The target was a plasmid stabilization protein from Bacteroidota.

Target sequence: MNFETSRQFDKMIFKIKDQSVKIRLKKIILRIAEAKNLNEIPNLTPIVGHPNYYRIKFGDYRVGISLEEDTIWFLYFGKRDESTYKKFP

Starting nanobody, numbered sequentially along the chain: QVQLVESGGGLVQAEGSLRLSCLVSGDISNAYAGGWYRQAPGKQREFVARIIDSGRIKYADSVRGRFTISKDNSKKTLYLQMGSLQPEDTAVYYCRLRGWGSYWGQGTQVTVSS

Modelled complex:
């Protein structure tokens, strides 16, 4: 699938210091890039009330995405307990 | 800190071939995708081809079978081999590198005359 990252997402991932988190996040990005559709993505859940918005879970972290015109936008990265995640999208 | 420099553009006759190169400098340890985009006058920049870290490749439908993307990791260089060129391929071609940020070259002009 085609994919893009927002400036906000890029800022969030720039702050990652933990190498194991970087490796796992890169694998998620590559899996989306290789996938034909979102049904192939494990741990992906639609966001109620927000069409075309999804979250992906890994450990304590969450990735927020949207699907727009066959392009996946990475919009959010953070821990599940953060107030900014609770307000995503 | 990451810089991309395209080369290999120019004027070519229809049905001709060109090979574009993109030399990458700086720290690319977090990179996961390289690609080519193009922009014709008065149009939006459009996707041409990409290669991801696993080696998987995608092409725009308009160039499939005519263009080939490749990379040489030892030379930090991304390539676009363009064959069977047509006037509608006339554009500025941009190299893009993706990884903890998105990096663009300044572009190289490709002009295909009939």
């Amino acid at each position: 699938m085609n994919f893009e990252t927002s400036r906000q997402f890029d800022k969030m991932i720039f702050k990652i210091k933990d190498q194991s988190v970087k490796i796992r996040l890169k694998k998620i990005i590559l899996r989306i890039a290789e996938a034909k559709n979102l049904n192939e993505i494990p741990n992906l859940t639609p966001i109620v009330g927000h069409p075309n918005y999804y979250r992906i879970k890994f450990g304590d972290y969450r990735v927020g995405i949207s699907l727009e015109e066959d392009t996946i936008w990475f919009l959010y990265f953070g821990k599940r307990d953060e107030s900014t995640y609770k307000k995503f999208p | 800190q990451v810089q991309l420099v395209e080369s290999g553009g120019g004027l070519v006759q229809a049905e001709g071939s060109l090979r574009l190169s993109c030399l990458v400098s700086g720290d690319i340890s977090n990179a996961y995708a390289g690609g080519w985009y193009r922009q014709a006058p008065g149009k939006q920049r459009e996707f041409v081809a990409r290669i991801i870290d696993s080696g998987r490749i995608k092409y725009a439908d308009s160039v499939r079978g005519r263009f080939t993307i490749s990379k040489d990791n030892s030379k930090k260089t991304l390539y676009l081999q363009m064959g069977s060129l047509q006037p509608e391929d006339t554009a500025v071609y941009y190299c893009r590198l993706r990884g903890w940020g998105s990096y663009w070259g300044q572009g190289t002009q490709v002009t295909v005359s009939s």

All structures and binding changes here came from a model's predictions of each variant's interface, not from measurements.

## Mutant 1: positions 50 and 98

Together, p.Arg50Ala in CDR2 and p.Arg98Ala in CDR3 were predicted to impair binding. Arg50 had hydrogen-bonded to the target's Met1 backbone, while Arg98 had engaged Phe3 and formed a salt bridge with Glu4. Alanine side chains can do neither job, but the mutant could not be placed reliably, and neither swap could be blamed alone.

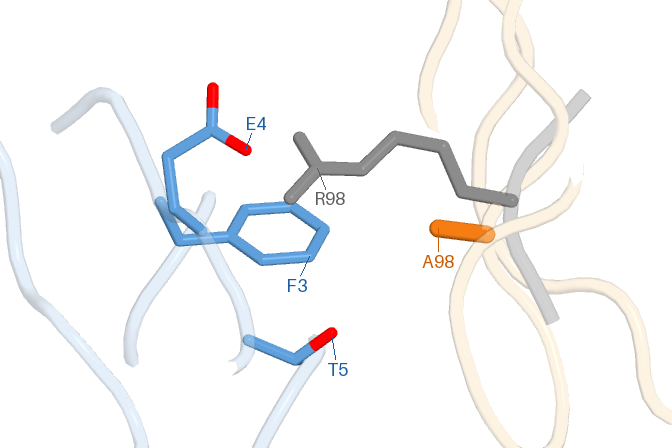
The p.Arg98Ala swap beside target Phe3, Glu4 and Thr5, with the old side chain gray, the new orange and target residues blue. These views use one predicted model apiece and draw its polar contacts as dashes; the description keeps to bonds found in a majority of the models.

## Mutant 2: position 31

In CDR1, p.Ala31Tyr scored about level with the starting design and was not kept. A backbone hydrogen bond to the target's Lys26 gave way to a glancing contact, so the ring found little to do.

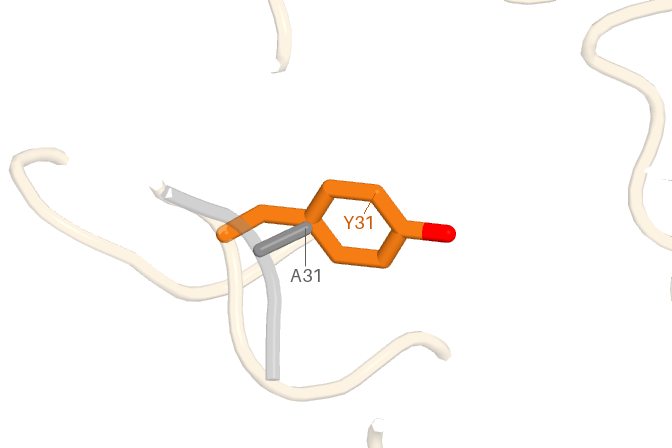
The p.Ala31Tyr swap, with no target residue close enough to draw.

## Mutant 3: positions 96 and 101

The CDR3 pair p.Arg96His and p.Gly101Val scored below the starting design. Arg96 had formed a salt bridge with target Glu4, whereas Gly101 had no stable contact. The new pose was uncertain; either the shorter, mostly neutral histidine or a stiffer loop might have been responsible.

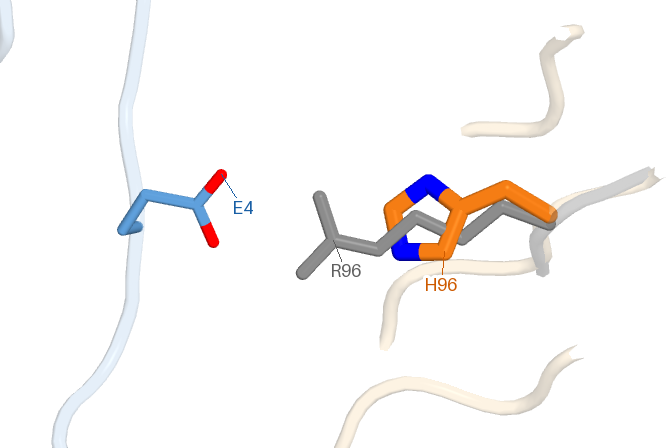
The p.Arg96His swap near target Glu4, overlaid on the earlier pose.

## Mutant 4: position 50

Predicted binding was essentially unchanged by p.Arg50Tyr, which was set aside. Tyrosine only brushed the target's Met1, Asn2 and Phe3, suggesting that arginine's hydrogen bond to Met1 was dispensable.

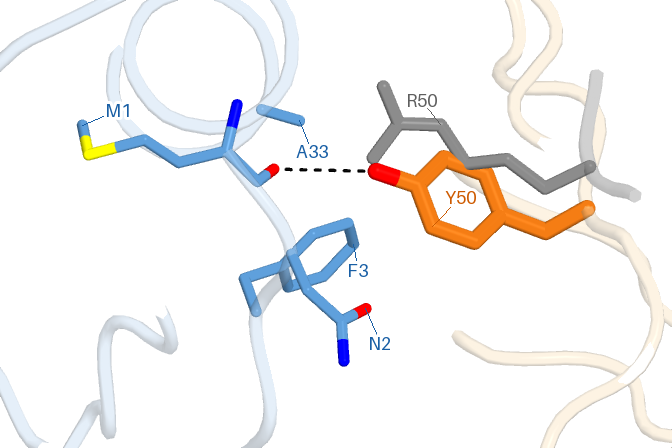
The p.Arg50Tyr swap with target Met1, Asn2, Phe3 and Ala33.

## Mutant 5: position 32

The CDR1 swap p.Tyr32Phe was predicted to improve binding and became the running best. Both rings lay against the target's Phe3, Lys26, Ile29 and Leu30, a largely nonpolar patch that probably had little use for a hydroxyl. Elsewhere, binder Trp100 reached Ile29, although its hydrogen bond to Ile13 disappeared, as did Ala31's to Lys26 and Asp53's packing against Leu30.

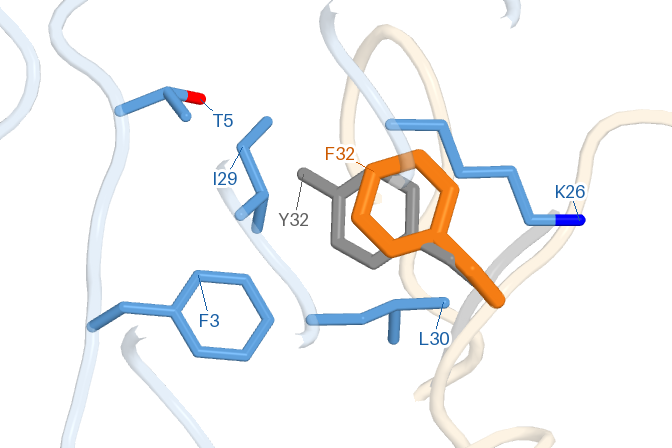
The p.Tyr32Phe swap among target Phe3, Thr5, Lys26, Ile29 and Leu30.

## Mutant 6: position 96

With p.Arg96Thr, the design scored below the running best. Short, uncharged threonine lost the salt bridge to target Glu4 and made no lasting contact. Binder Tyr37 gained a hydrogen bond to Glu4 and Arg50 met Phe3, but these apparently could not replace the charge pair.

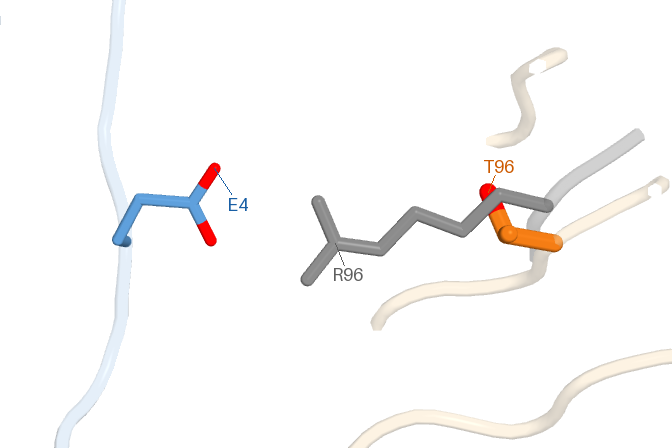
The p.Arg96Thr swap near target Glu4.

## Mutant 7: positions 31 and 101

Combining p.Ala31Gly with p.Gly101Asp was predicted to impair binding severely. The original residues had only grazed the target's Lys26 and Asp10, respectively, and no dependable pose emerged. Repulsion between the new aspartate and Asp10 was plausible, though extra flexibility in CDR1 could also have mattered.

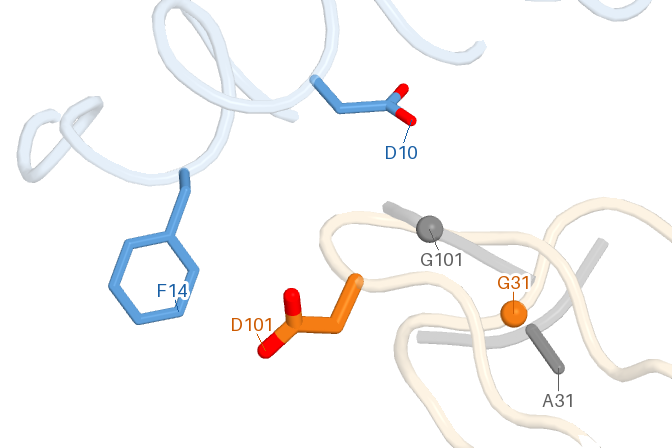
The p.Ala31Gly and p.Gly101Asp swaps with target Asp10 and Phe14.

## Mutant 8: position 98

On its own, p.Arg98Thr scored below the running best. Arginine had rested against target Phe3, while threonine, probably too short, merely skimmed Thr5. Binder Phe32 also lost Leu30 and Trp100 lost Ile29, despite new contacts from Tyr37 to Glu4 and Arg50 to Asn2.

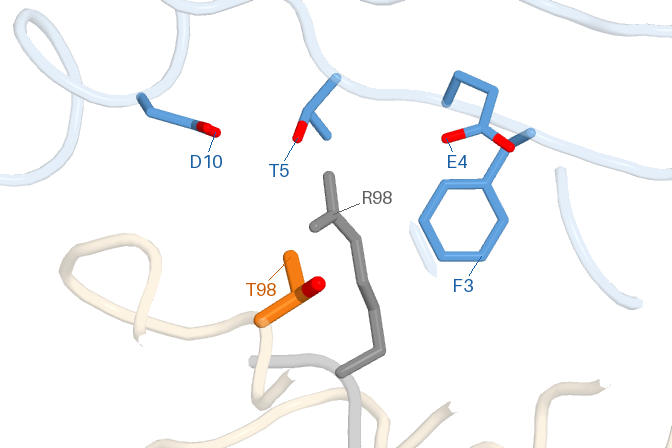
The p.Arg98Thr swap beside target Phe3, Glu4, Thr5 and Asp10.

## Mutant 9: positions 32 and 56

Pairing p.Phe32Asp with p.Arg56Ser in CDR2 left predicted binding about the same, and neither was retained. The nanobody adopted a different pose, with Asp32 away from the nonpolar patch and faintly touching target Ser6 and Leu75. Ser56 lacked arginine's contact with Glu34. The tie therefore did not show that the original patch tolerated a charge.

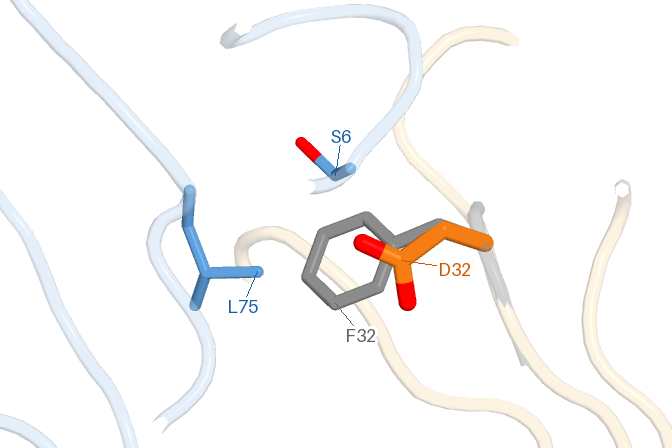
The p.Phe32Asp swap near target Ser6 and Leu75, with the old binder overlaid on the new pose.

## Mutant 10: position 53

The CDR2 charge reversal p.Asp53Lys scored far below the running best. Aspartate had formed a salt bridge with target Lys26, and the mutant could not be positioned with confidence. Lysine presumably turned that attraction into repulsion.

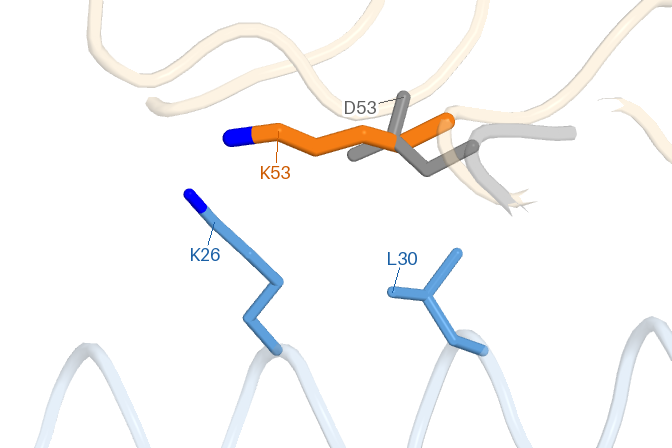
The p.Asp53Lys swap beside target Lys26 and Leu30.

## Mutant 11: positions 56 and 98

Made together, p.Arg56Thr and p.Arg98Lys were predicted to improve binding, and both entered the running best. Thr56 kept only a slight contact with target Glu34, where arginine had packed. Lys98 preserved the Phe3 contact and added packing and a hydrogen bond to Thr5. A long, positive side chain seemed to suit this strand, but the gain could not be assigned to either swap.

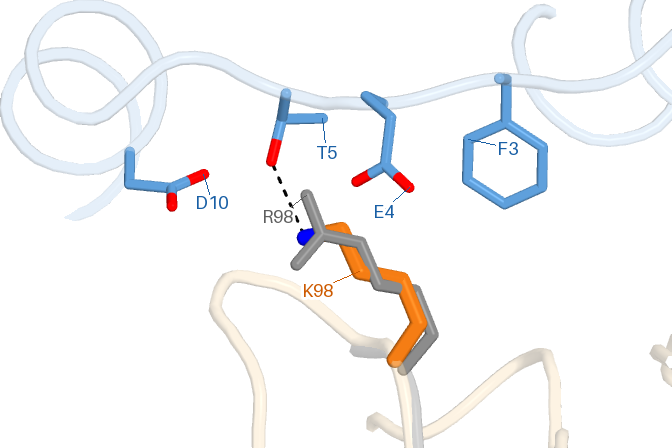
The p.Arg98Lys swap beside target Phe3, Glu4, Thr5 and Asp10.

## Mutant 12: position 100

In CDR3, p.Trp100Gly was predicted to impair binding greatly. Tryptophan had covered the target's Ile13, Lys22, Leu25, Lys26 and Ile29, and without it no reliable pose remained. Its broad ring probably anchored the loop among the aliphatic residues and nonpolar lysine stems.

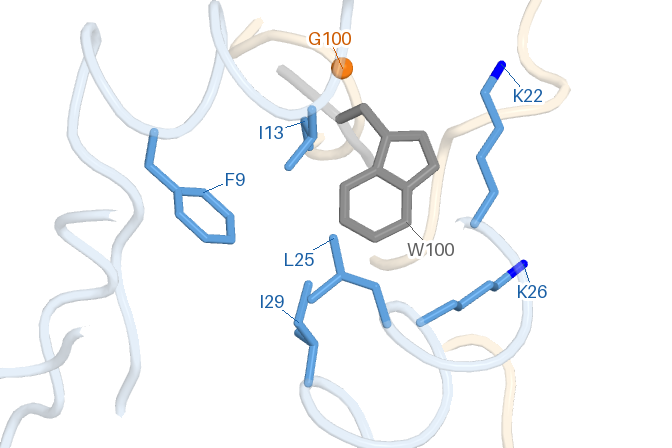
The p.Trp100Gly swap amid target Phe9, Ile13, Lys22, Leu25, Lys26 and Ile29.

## Mutant 13: position 32

The mutant carrying p.Phe32Gln scored below the running best. The pose changed, and glutamine packed and hydrogen-bonded with target Ser6 instead of covering Phe3, Lys26, Ile29 and Leu30. Like aspartate, this polar residue seemed unable to hold the original patch.

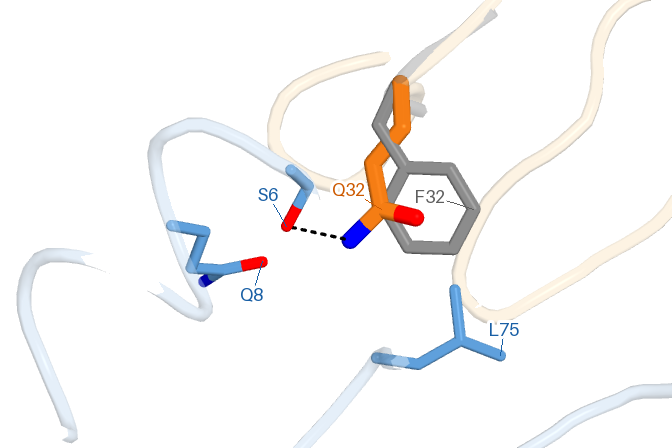
The p.Phe32Gln swap near target Ser6, Gln8 and Leu75, with the old binder overlaid on the new pose.

## Mutant 14: position 32

By contrast with phenylalanine, the smaller side chain of p.Phe32Val was predicted to improve binding, and it was carried forward. Valine retained the target's Phe3, Lys26, Ile29 and Leu30, perhaps letting CDR1 settle closer, since binder Ser29 and Ala31 gained backbone hydrogen bonds to Lys26. Binder Lys98 traded its Thr5 hydrogen bond for one to the Phe3 backbone, and Lys58 lost contact with Asn2 and Asp70.

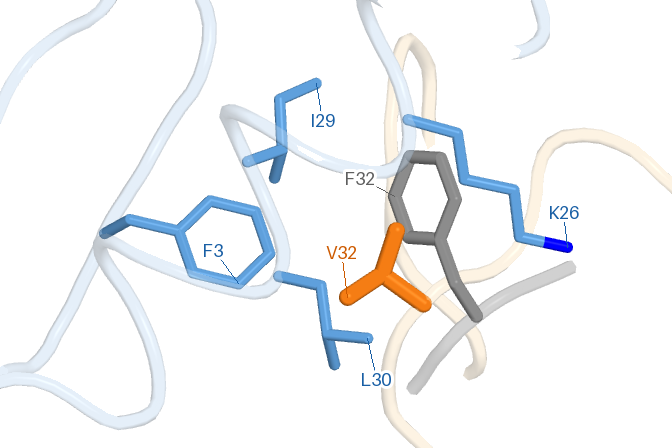
The p.Phe32Val swap among target Phe3, Lys26, Ile29 and Leu30.

## Mutant 15: position 100

The aromatic swap p.Trp100Phe scored below the running best. Phenylalanine kept the target's Ile13, Lys22, Leu25, Lys26 and Ile29 but missed Phe9 and Phe14, which tryptophan reached in this background. Ring size appeared to matter.

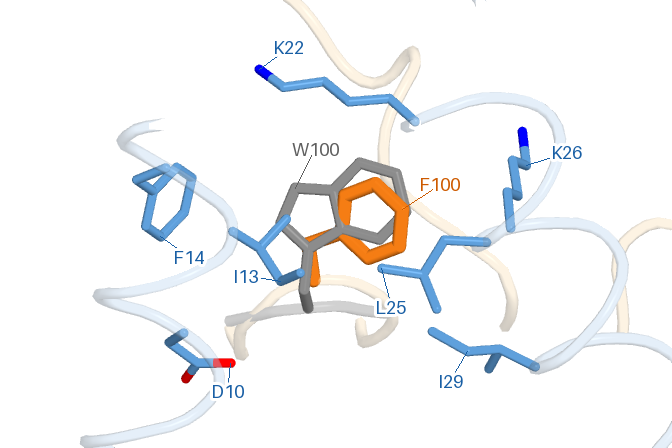
The p.Trp100Phe swap with target Asp10, Ile13, Phe14, Lys22, Leu25, Lys26 and Ile29.

## Mutant 16: position 98

Introducing p.Lys98Leu was predicted to impair binding. Leucine still lay against target Phe3 but gave up the backbone hydrogen bond and the Glu4 salt bridge, while binder Trp100 lost Phe9. New hydrogen bonds from binder Arg50 and Gly99, to target Ala33 and Thr5, did not compensate. Nonpolar packing alone seemed insufficient here.

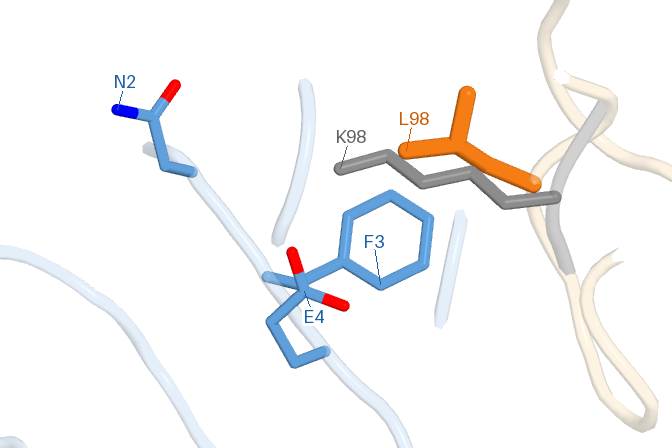
The p.Lys98Leu swap beside target Asn2, Phe3 and Glu4.

## Mutant 17: position 54

In CDR2, p.Ser54Thr made no appreciable difference to predicted binding, so serine stayed. Both hydroxyls hydrogen-bonded to target Glu34, and threonine's added packing there brought no evident benefit.

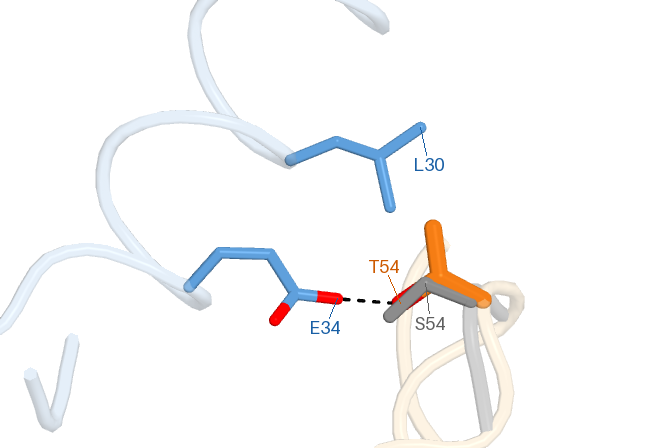
The p.Ser54Thr swap near target Leu30 and Glu34.

## Mutant 18: position 33

The CDR1 swap p.Ala33Met scored on a par with the running best and was dropped. Neither side chain consistently met the target. Binder Lys98 exchanged its Phe3 hydrogen bond and Glu4 salt bridge for a Thr5 hydrogen bond and packing against Glu4, apparently an even trade.

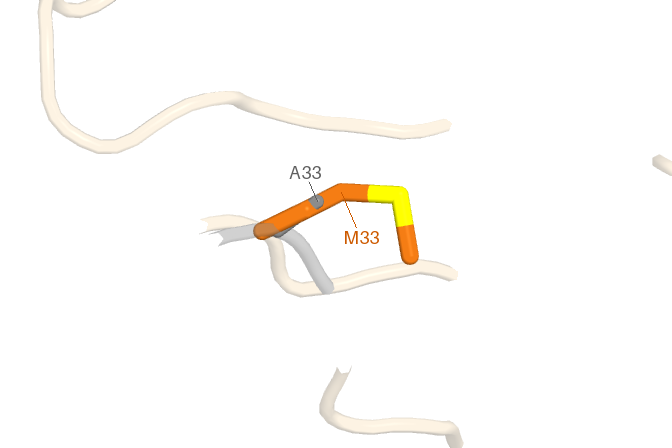
The p.Ala33Met swap, with no target residue within drawing distance.

## Mutant 19: position 31

Repeated in this background, p.Ala31Tyr scored below the running best. Again the backbone hydrogen bond to target Lys26 became a marginal contact, but now binder Lys98 also lost its Glu4 salt bridge and Trp100 lost Phe9. Bulk tolerated earlier may have disturbed the fit around Val32.

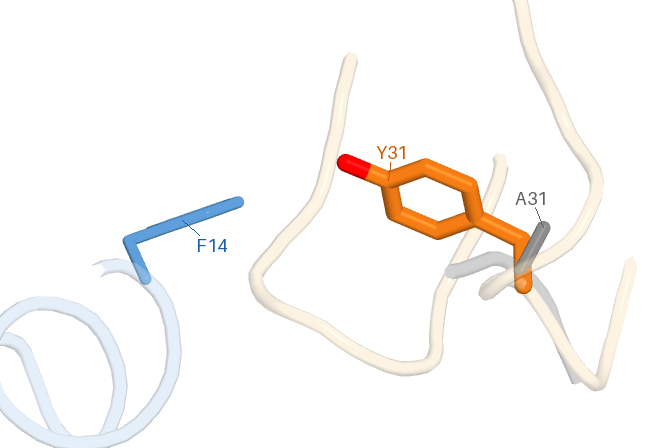
The p.Ala31Tyr swap with target Phe14.

## What the predictions favored

The best design came from mutant 14 and carried p.Tyr32Val, p.Arg56Thr and p.Arg98Lys. It scored far above the start, with a moderately confident predicted interface.

Final sequence: QVQLVESGGGLVQAEGSLRLSCLVSGDISNAVAGGWYRQAPGKQREFVARIIDSGTIKYADSVRGRFTISKDNSKKTLYLQMGSLQPEDTAVYYCRLKGWGSYWGQGTQVTVSS

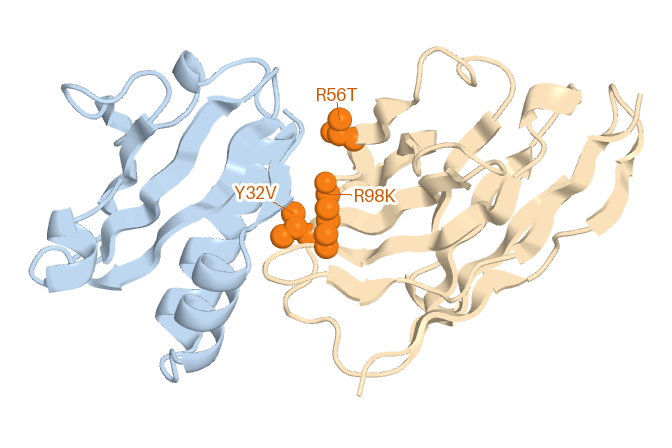
The final complex, with the target pale blue, the binder pale orange and the changed side chains as orange spheres.

The predictions favored nonpolar side chains on the target's helical face: a large tryptophan at binder position 100, reaching Phe9 and Phe14 as well as Ile13, Leu25 and Ile29, and a compact valine at 32, against Phe3, Ile29 and Leu30. Around these, they favored complementary charges, with Asp53 facing target Lys26, and Arg96 and Lys98 along the strand bearing Glu4. A hydroxyl at 54, from serine or threonine, served target Glu34, while positions 33 and 50 tolerated the single swaps tried.

The changes to avoid were shrinking Trp100, reversing the charge at 53, placing shorter uncharged residues at 96 or 98, and adding bulk at 31 once Val32 was present. Aspartate or glutamine at 32 came with a different pose and no predicted gain. Glycine remained the cautious choice at 101, although its replacements were tested only alongside other swaps.